A site built from helices and a proline-rich loop poses two chemical problems at once. Its nonpolar side chains offer surface to bury, while its exposed backbone and polar side chains need new partners wherever water is displaced. Here the site belonged to the flagellar protein FliT from a Solirubrobacterales bacterium, and the binder was an antibody Fv. All complexes were modeled, so structures and binding outcomes alike were predictions rather than measurements.

Target sequence: MSSAEHGTQQAQTAPYEALARMIERELELTCTRDYEALESLKAEREALIASLPATPPASARAALQRAALMNKRVEIEILRVREALLLDAANVERVGRMARGYSPPRQERRHVEASA

Starting design: VH: QVQLVQSGAEVKKPGASVKVSCKASGYTSGLSLLSWVRQAPGQGIEWMGWIIPGVNIANYAQKVQGRVTMTTDRSTSTAYMDLRSLRSDDTAVYYCARNGGSDDFDSFFDDLMEVWGQGTTVTVSS VL: DVVMTQSPLSLPVTLGQPASISCRSSQSLLDSDGNTYLNWFQQRPGQSPRRLIYKASNRDSGVPDRFSGSGSGTDFTLKISRVEAEDVGFYYCMQNLQKPITFGGGTKVEIK

In silico complex, binder last:
Amino acid sequence: MSSAEHGTQQAQTAPYEALARMIERELELTCTRDYEALESLKAEREALIASLPATPPASARAALQRAALMNKRVEIEILRVREALLLDAANVERVGRMARGYSPPRQERRHVEASA
Amino acid sequence: QVQLVQSGAEVKKPGASVKVSCKASGYTSGLSLLSWVRQAPGQGIEWMGWIIPGVNIANYAQKVQGRVTMTTDRSTSTAYMDLRSLRSDDTAVYYCARNGGSDDFDSFFDDLMEVWGQGTTVTVSS
Amino acid sequence: DVVMTQSPLSLPVTLGQPASISCRSSQSLLDSDGNTYLNWFQQRPGQSPRRLIYKASNRDSGVPDRFSGSGSGTDFTLKISRVEAEDVGFYYCMQNLQKPITFGGGTKVEIK
Repeated sequence: MSSAEHGTQQAQTAPYEALARMIERELELTCTRDYEALESLKAEREALIASLPATPPASARAALQRAALMNKRVEIEILRVREALLLDAANVERVGRMARGYSPPRQERRHVEASA
Repeated sequence: QVQLVQSGAEVKKPGASVKVSCKASGYTSGLSLLSWVRQAPGQGIEWMGWIIPGVNIANYAQKVQGRVTMTTDRSTSTAYMDLRSLRSDDTAVYYCARNGGSDDFDSFFDDLMEVWGQGTTVTVSS
Repeated sequence: DVVMTQSPLSLPVTLGQPASISCRSSQSLLDSDGNTYLNWFQQRPGQSPRRLIYKASNRDSGVPDRFSGSGSGTDFTLKISRVEAEDVGFYYCMQNLQKPITFGGGTKVEIK
């Protein structure tokens, strides 16, 4: 493959490789719960997507496959963060009742609460 | 060959939302590009956007940007188009269309809007 | 946006005669990869659109050989060599090189 042809293929795939890196960064930010940075990343993602051609080129397949794998990991991590936040909220509610010597009204216990 | 089966007709009031489904039957690729278009009564075809399901990338036409969300559920091979803040000029038949049903890599990139759903009529009236 | 202009808007034809539909784009549809991103669709009365031609001149599987696409750059033609009764309906060109994807206004083919 000539140097010019290699450069042309690289330019056509570069936006999709950038997308894969962005999803990898999204995973890192989800794991560290950096919600402000995640919000900023959404704007960068939208700008990148707006710059994509109407039809993905065949050369983008490998980058799209990597992006799909990484996106699945992001989805799993989002679920884990969500579960942890729900558990933390239940624990805070239980500790708050114990610290105040308070017997809460029964209707306030609407979630699944840890029986710990 | 993939077939696309869409949800049934909807009648909505201005300001409401509509969520149209598009279920793929038969074998599908995880990297299929799914397009949504609409056709107002007696008018031509207008592109609304597309989604690549496996990477959850959606790209929307400017006219509907901010009011539309396109999503997929890969476990059921179903795509969704959610259009909010409906107006009377959103009255149309909505179609999903995708690249071909083959798992062949070359078919993926040659096949934009090769296979079409049957259409979903959305009527927005006060 | 790339404007797609079709002519004629209405095309009455006699069975067995040829028909020709023109489509012009406001910008070249030739990409640096050597492909021309122009498609033709048929919509029979009461039906979903069906793709006939992709990349300017390639017939889809199952499309009769009486349909052919030609043209380059900004000027494109769909030809039906011998019109049949089942060819009645609307025909649309579409470009998928640039976002937003845009369609021509359509050409109604009807038997006179």

Binder residues are marked HC (heavy chain) or LC (light chain), and unmarked residues are the target's. Numbering is sequential along each chain. At the start, CDR-H1 and CDR-H2 reached the helical residues around Leu64, CDR-H3 lay over Pro56 to Arg61, and CDR-L3 met the loop around Ala54. Each trial was built on, and compared with, the best design so far, the incumbent.

In trial 1, HC L31Y + LC L97I was predicted to be damaging. HC Leu31 had packed against Leu64 and Gln65, while LC Leu97 only grazed Ala54. The variant had no reliable pose, so contacts could not explain the result.

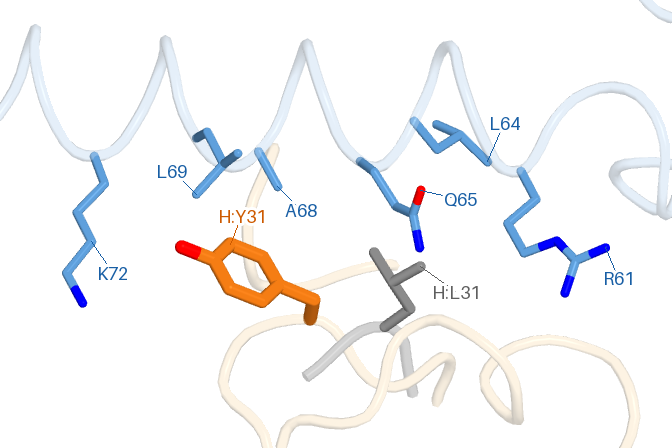
HC L31Y near Leu64, Gln65 and Ala68, with the old side chain gray, the new one orange and target residues blue. Throughout, dashed lines are the polar contacts of just the one model drawn; the text follows the consensus of the predictions, so the two can differ.

Trial 2, HC L31F + HC F105R + LC D33T, was computed to be favorable and became the incumbent. HC Phe31 extended the packing to Ala68. HC Arg105 traded aromatic packing on Ala58 and Arg61 for a hydrogen bond from its backbone to Arg61, despite bringing like charges together. LC Thr33 brushed Gln12, and LC Tyr37 settled against Thr55. No single change could be credited.

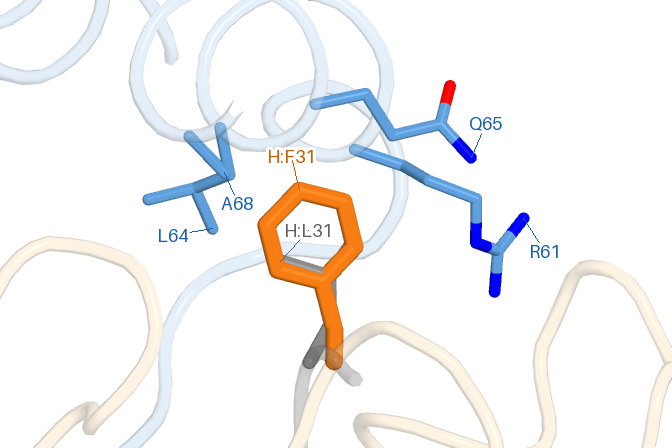
HC L31F beside Arg61, Leu64, Gln65 and Ala68.

HC W50S + LC S32R, in trial 3, was predicted to be damaging. Serine could not replace the hydrogen bond from the HC Trp50 indole to the Ala54 backbone, probably being too short. LC Arg32 only skimmed Thr8, where serine had packed. LC Tyr37 and the LC Asn96 backbone also let go of Thr55, although HC Phe108 gained Leu64.

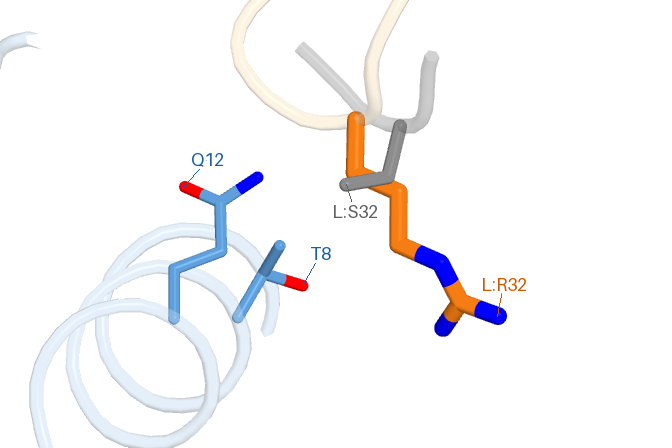
LC S32R near Thr8 and Gln12.

In trial 4, HC D104Y + LC Y37A was predicted to be tolerated, leaving the incumbent in place. HC Tyr104 made only a glancing contact with Arg61. Thr55 again lost LC Tyr37 and its bond to the LC Asn96 backbone, suggesting that those losses alone had not decided trial 3.

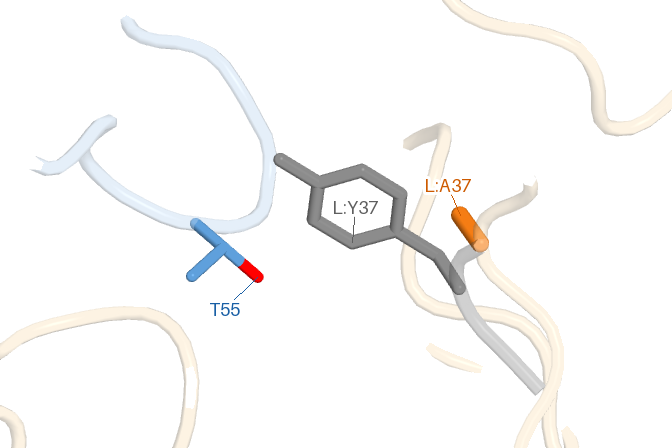
LC Y37A beside Thr55.

Trial 5, HC I52K + HC N59M, was computed to be strongly unfavorable and gave no dependable pose. HC Asn59 had packed on Ile49 and hydrogen-bonded to its backbone, a bond methionine's side chain cannot donate. Lysine may also have placed a charge in nonpolar surroundings near Pro56.

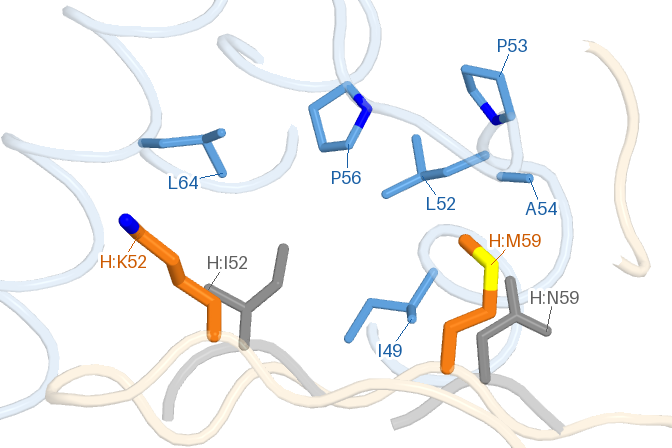
HC I52K + HC N59M near Ile49, Leu52, Pro56 and Leu64.

HC F31N + HC L33R was predicted to be severely damaging in trial 6, where the pose was again uncertain. These CDR-H1 residues had covered Leu64, Gln65, Ala68 and Pro56. Polar replacements were plausibly costly to bury against that mostly hydrocarbon surface.

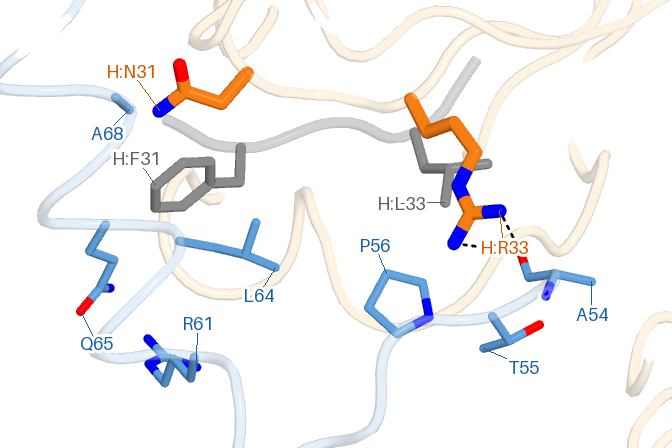
HC F31N + HC L33R near Pro56, Leu64, Gln65 and Ala68.

In trial 7, HC V55W + HC F109K was computed to be highly unfavorable. HC Val55 had fitted against Leu19, Ala67 and Ala68, and HC Phe109 against Pro56 and Arg61. Without a trustworthy pose, crowding by tryptophan and repulsion between lysine and Arg61 remained conjectures.

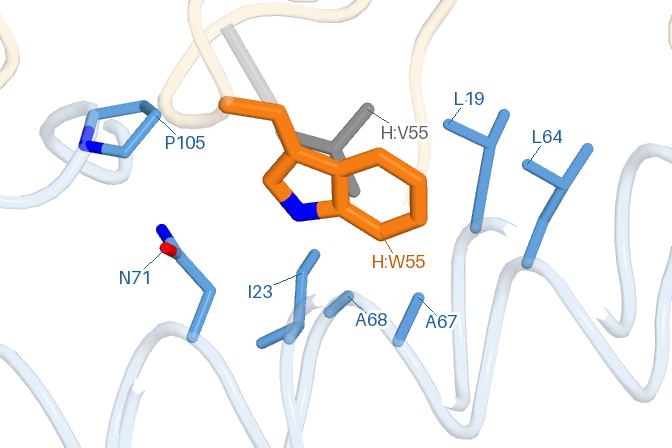
HC V55W near Leu19, Leu64, Ala67 and Ala68.

Trial 8, LC L97Y + LC Q98I, was predicted to be tolerated but was not kept. Both CDR-L3 positions merely brushed Ala54 before and after, so their side chains apparently contributed little. LC Thr33 gained packing on Thr8 as LC Tyr37 lost it on Thr55.

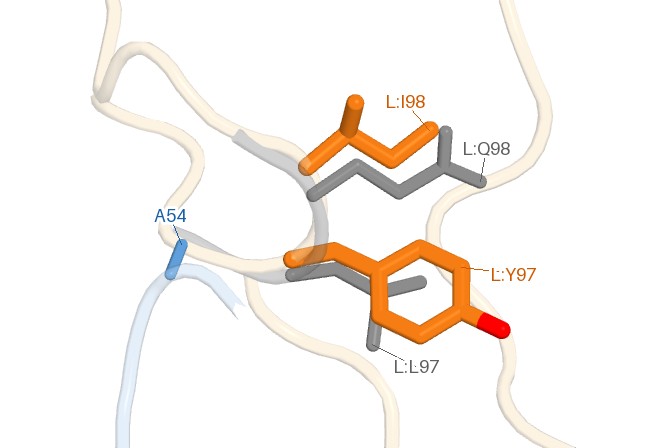
LC L97Y + LC Q98I beside Ala54.

For trial 9, HC F31I + LC N96T was computed to be neutral, and the incumbent stayed. HC Ile31 held Leu64 and Gln65 without packing on Ala68. LC Thr96 kept the main-chain hydrogen bond to Thr55 but lacked the side-chain one. Neither missing contact seemed essential.

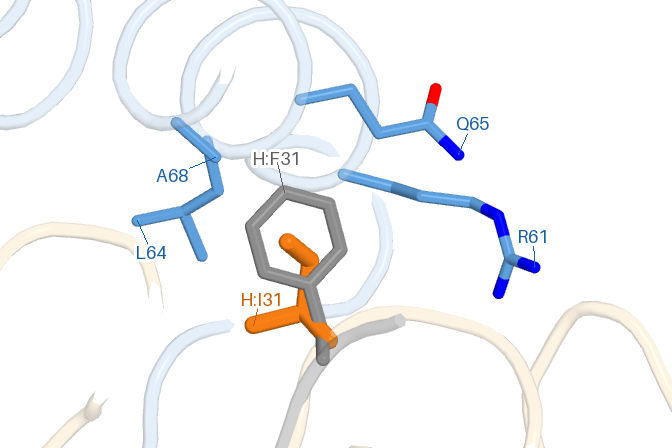
HC F31I beside Leu64, Gln65 and Ala68.

HC I52N + HC R105K, in trial 10, was predicted to be damaging. HC Lys105 packed on Arg61 but lost the main-chain hydrogen bond, so conserving charge did not conserve geometry. HC Asn52 grazed Leu64, where isoleucine had grazed Pro56, and HC Phe109 came off Pro56.

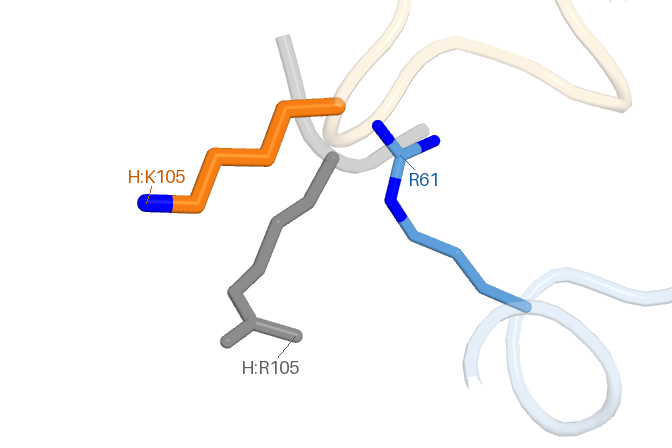
HC R105K beside Arg61.

In trial 11, HC G54Q + HC F108H was predicted to be advantageous, and both changes were carried forward. HC Gln54 preserved glycine's main-chain hydrogen bond to Asn71. HC His108 packed on Ala58, whereas phenylalanine had only skirted Arg61. That closer fit may have helped, though it was not tested alone.

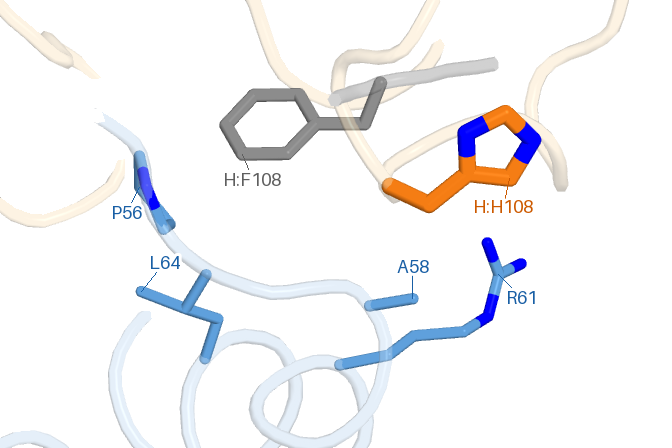
HC F108H near Pro56, Ala58, Arg61 and Leu64.

Trial 12, HC F31H + HC N56Y, was computed to be unfavorable. HC Tyr56 retained the main-chain bond to Arg45 and added packing and a hydrogen bond with Glu75. However, the more polar HC His31 kept only Gln65, HC His108 left Ala58, and LC Lys99 lost its bond to the Ile49 backbone. These losses apparently outweighed the gain at Glu75.

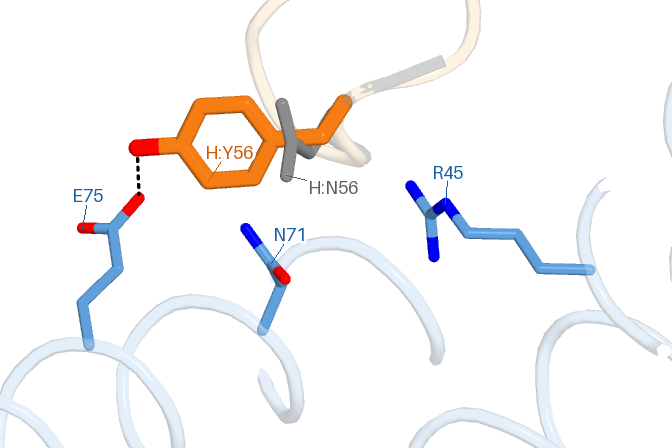
HC N56Y near Arg45, Asn71 and Glu75.

HC I52P + HC S107G was predicted to be heavily damaging in trial 13. HC Ile52 had scarcely met Pro56, and HC Ser107 had no stable contact, nor did either replacement. Yet the interface shifted: HC Trp50 gained Ile49 and Leu52, while HC Phe31 lost Gln65 and Ala68 and HC Val55 lost Leu19. Proline restricts a backbone and glycine loosens it, so altered loop shape was a plausible cause.

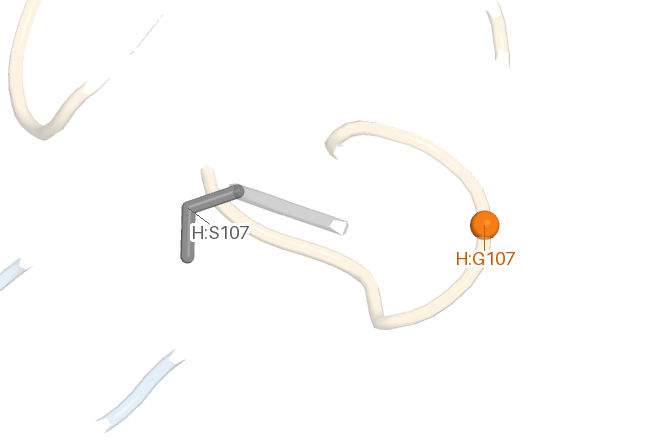
HC S107G, with the old binder laid onto the new pose and no target residue close enough to draw.

In trial 14, LC N96D + LC K99S was computed to be very unfavorable, with no credible pose. LC Lys99 had hydrogen-bonded to the backbones of Ile49, Ala50 and Leu52 while packing on Pro53 and Ala54. An ammonium group suits the carbonyls exposed at a helix end, and serine offers neither its reach nor its charge. Aspartate beside Thr55 may have added to the cost.

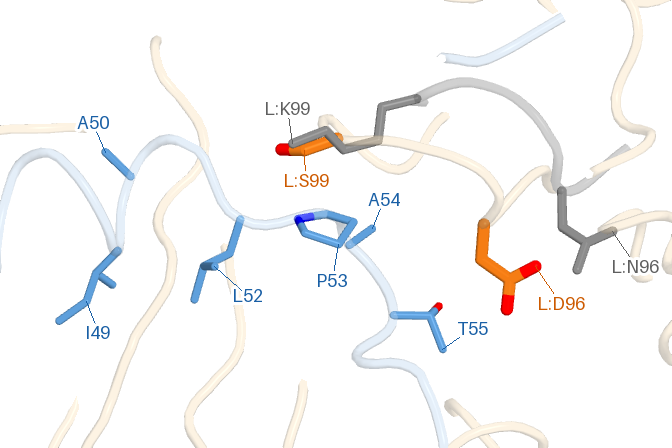
LC N96D + LC K99S near Ile49, Ala50, Leu52 and Thr55.

Trial 15, HC F31L + HC L112T, was predicted to be advantageous and replaced the incumbent. The restored HC Leu31 packed on Leu64 and Gln65, giving up Ala68, while HC 112 still only brushed Thr55. The gains appeared in CDR-L3, where LC Leu97 formed a backbone-to-backbone hydrogen bond with Ala54 and LC Ile101 packed against it. The benefit was perhaps indirect, through better seating on the loop.

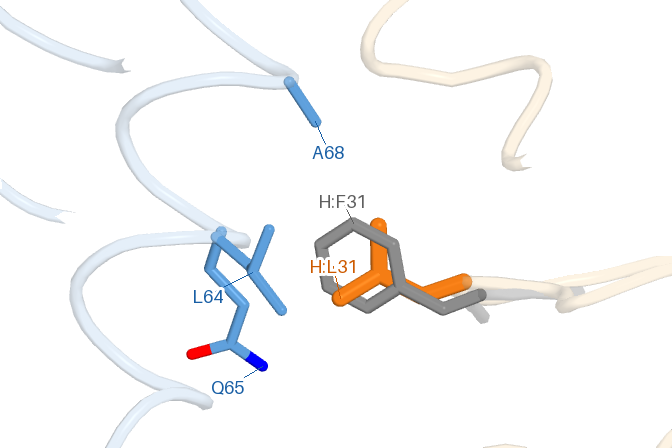
HC F31L beside Leu64, Gln65 and Ala68.

HC Q54D + HC N99Q, in trial 16, was predicted to be tolerated and was not adopted. HC Asp54 kept the bond to Asn71, as glycine and glutamine had, consistent with its main-chain origin. HC 99 had no lasting target contact in either form. The LC Leu97 bond to Ala54 disappeared at no evident cost.

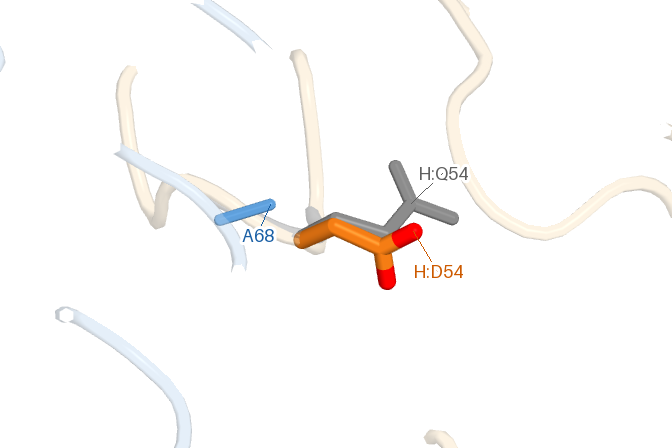
HC Q54D near Ala68.

In trial 17, LC L97F + LC I101F was computed to be unfavorable. LC Phe101 still packed on Ala54, but LC Phe97 lost the backbone bond. Hydrogen bonds also vanished from LC Asp31 to Gln12, LC Asn96 to Thr55 and LC Lys99 to Ile49. Since tyrosine had been tolerated at LC 97, bulk at LC 101, or the two rings together, may have displaced the light chain.

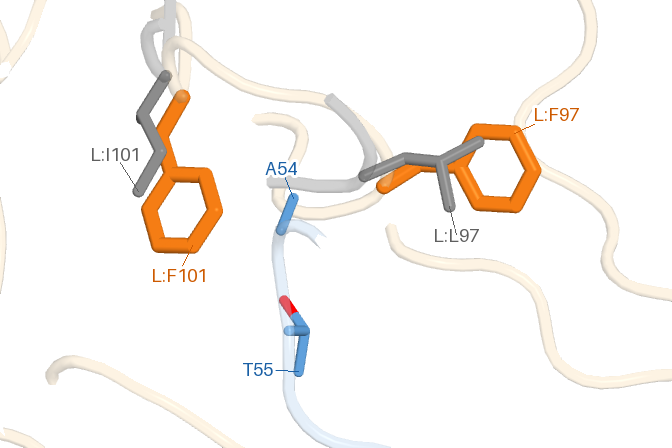
LC L97F + LC I101F beside Ala54 and Thr55.

The best design was therefore that of trial 15, carrying HC G54Q + HC F105R + HC F108H + HC L112T + LC D33T. It was predicted to bind far better than the start, with moderate confidence in its interface.

Final design: VH: QVQLVQSGAEVKKPGASVKVSCKASGYTSGLSLLSWVRQAPGQGIEWMGWIIPQVNIANYAQKVQGRVTMTTDRSTSTAYMDLRSLRSDDTAVYYCARNGGSDDRDSHFDDTMEVWGQGTTVTVSS VL: DVVMTQSPLSLPVTLGQPASISCRSSQSLLDSTGNTYLNWFQQRPGQSPRRLIYKASNRDSGVPDRFSGSGSGTDFTLKISRVEAEDVGFYYCMQNLQKPITFGGGTKVEIK

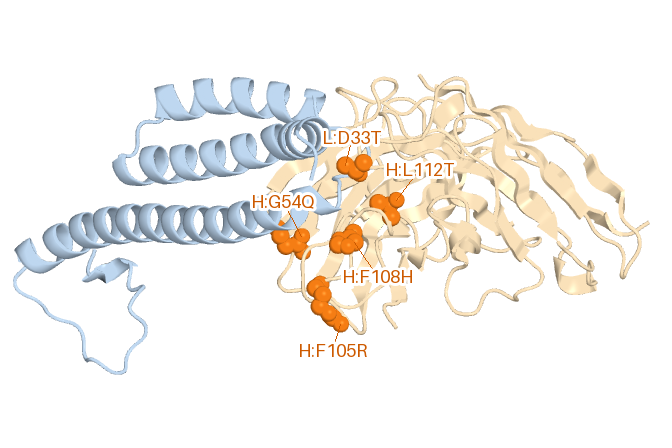
The final complex, with the target pale blue, the binder pale orange and side chains that differ from the start as orange spheres.

Taken together, the predictions favored nonpolar cover for the target's hydrophobic surface: leucine, isoleucine or phenylalanine at HC 31 against Leu64, compact valine at HC 55 against Ala67 and Ala68, HC Ile57 against Leu19 and Ile49, and HC Leu33 and HC Phe109 over Pro56. For the exposed backbone from Ile49 to Ala54, they favored the hydrogen-bond donors LC Lys99, HC Asn59 and HC Trp50. Main-chain groups of HC 103 to 105, HC 54 and LC 96 held Arg61, Asn71 and Thr55, respectively, and the latter two positions accepted some side-chain variation.

The predictions disfavored polar residues at HC 31, charges at the nonpolar contacts, loss of those donors, replacement of HC Ile52, and large rings at HC 55 or LC 101. Because changes always came in groups, each of these preferences remained an inference.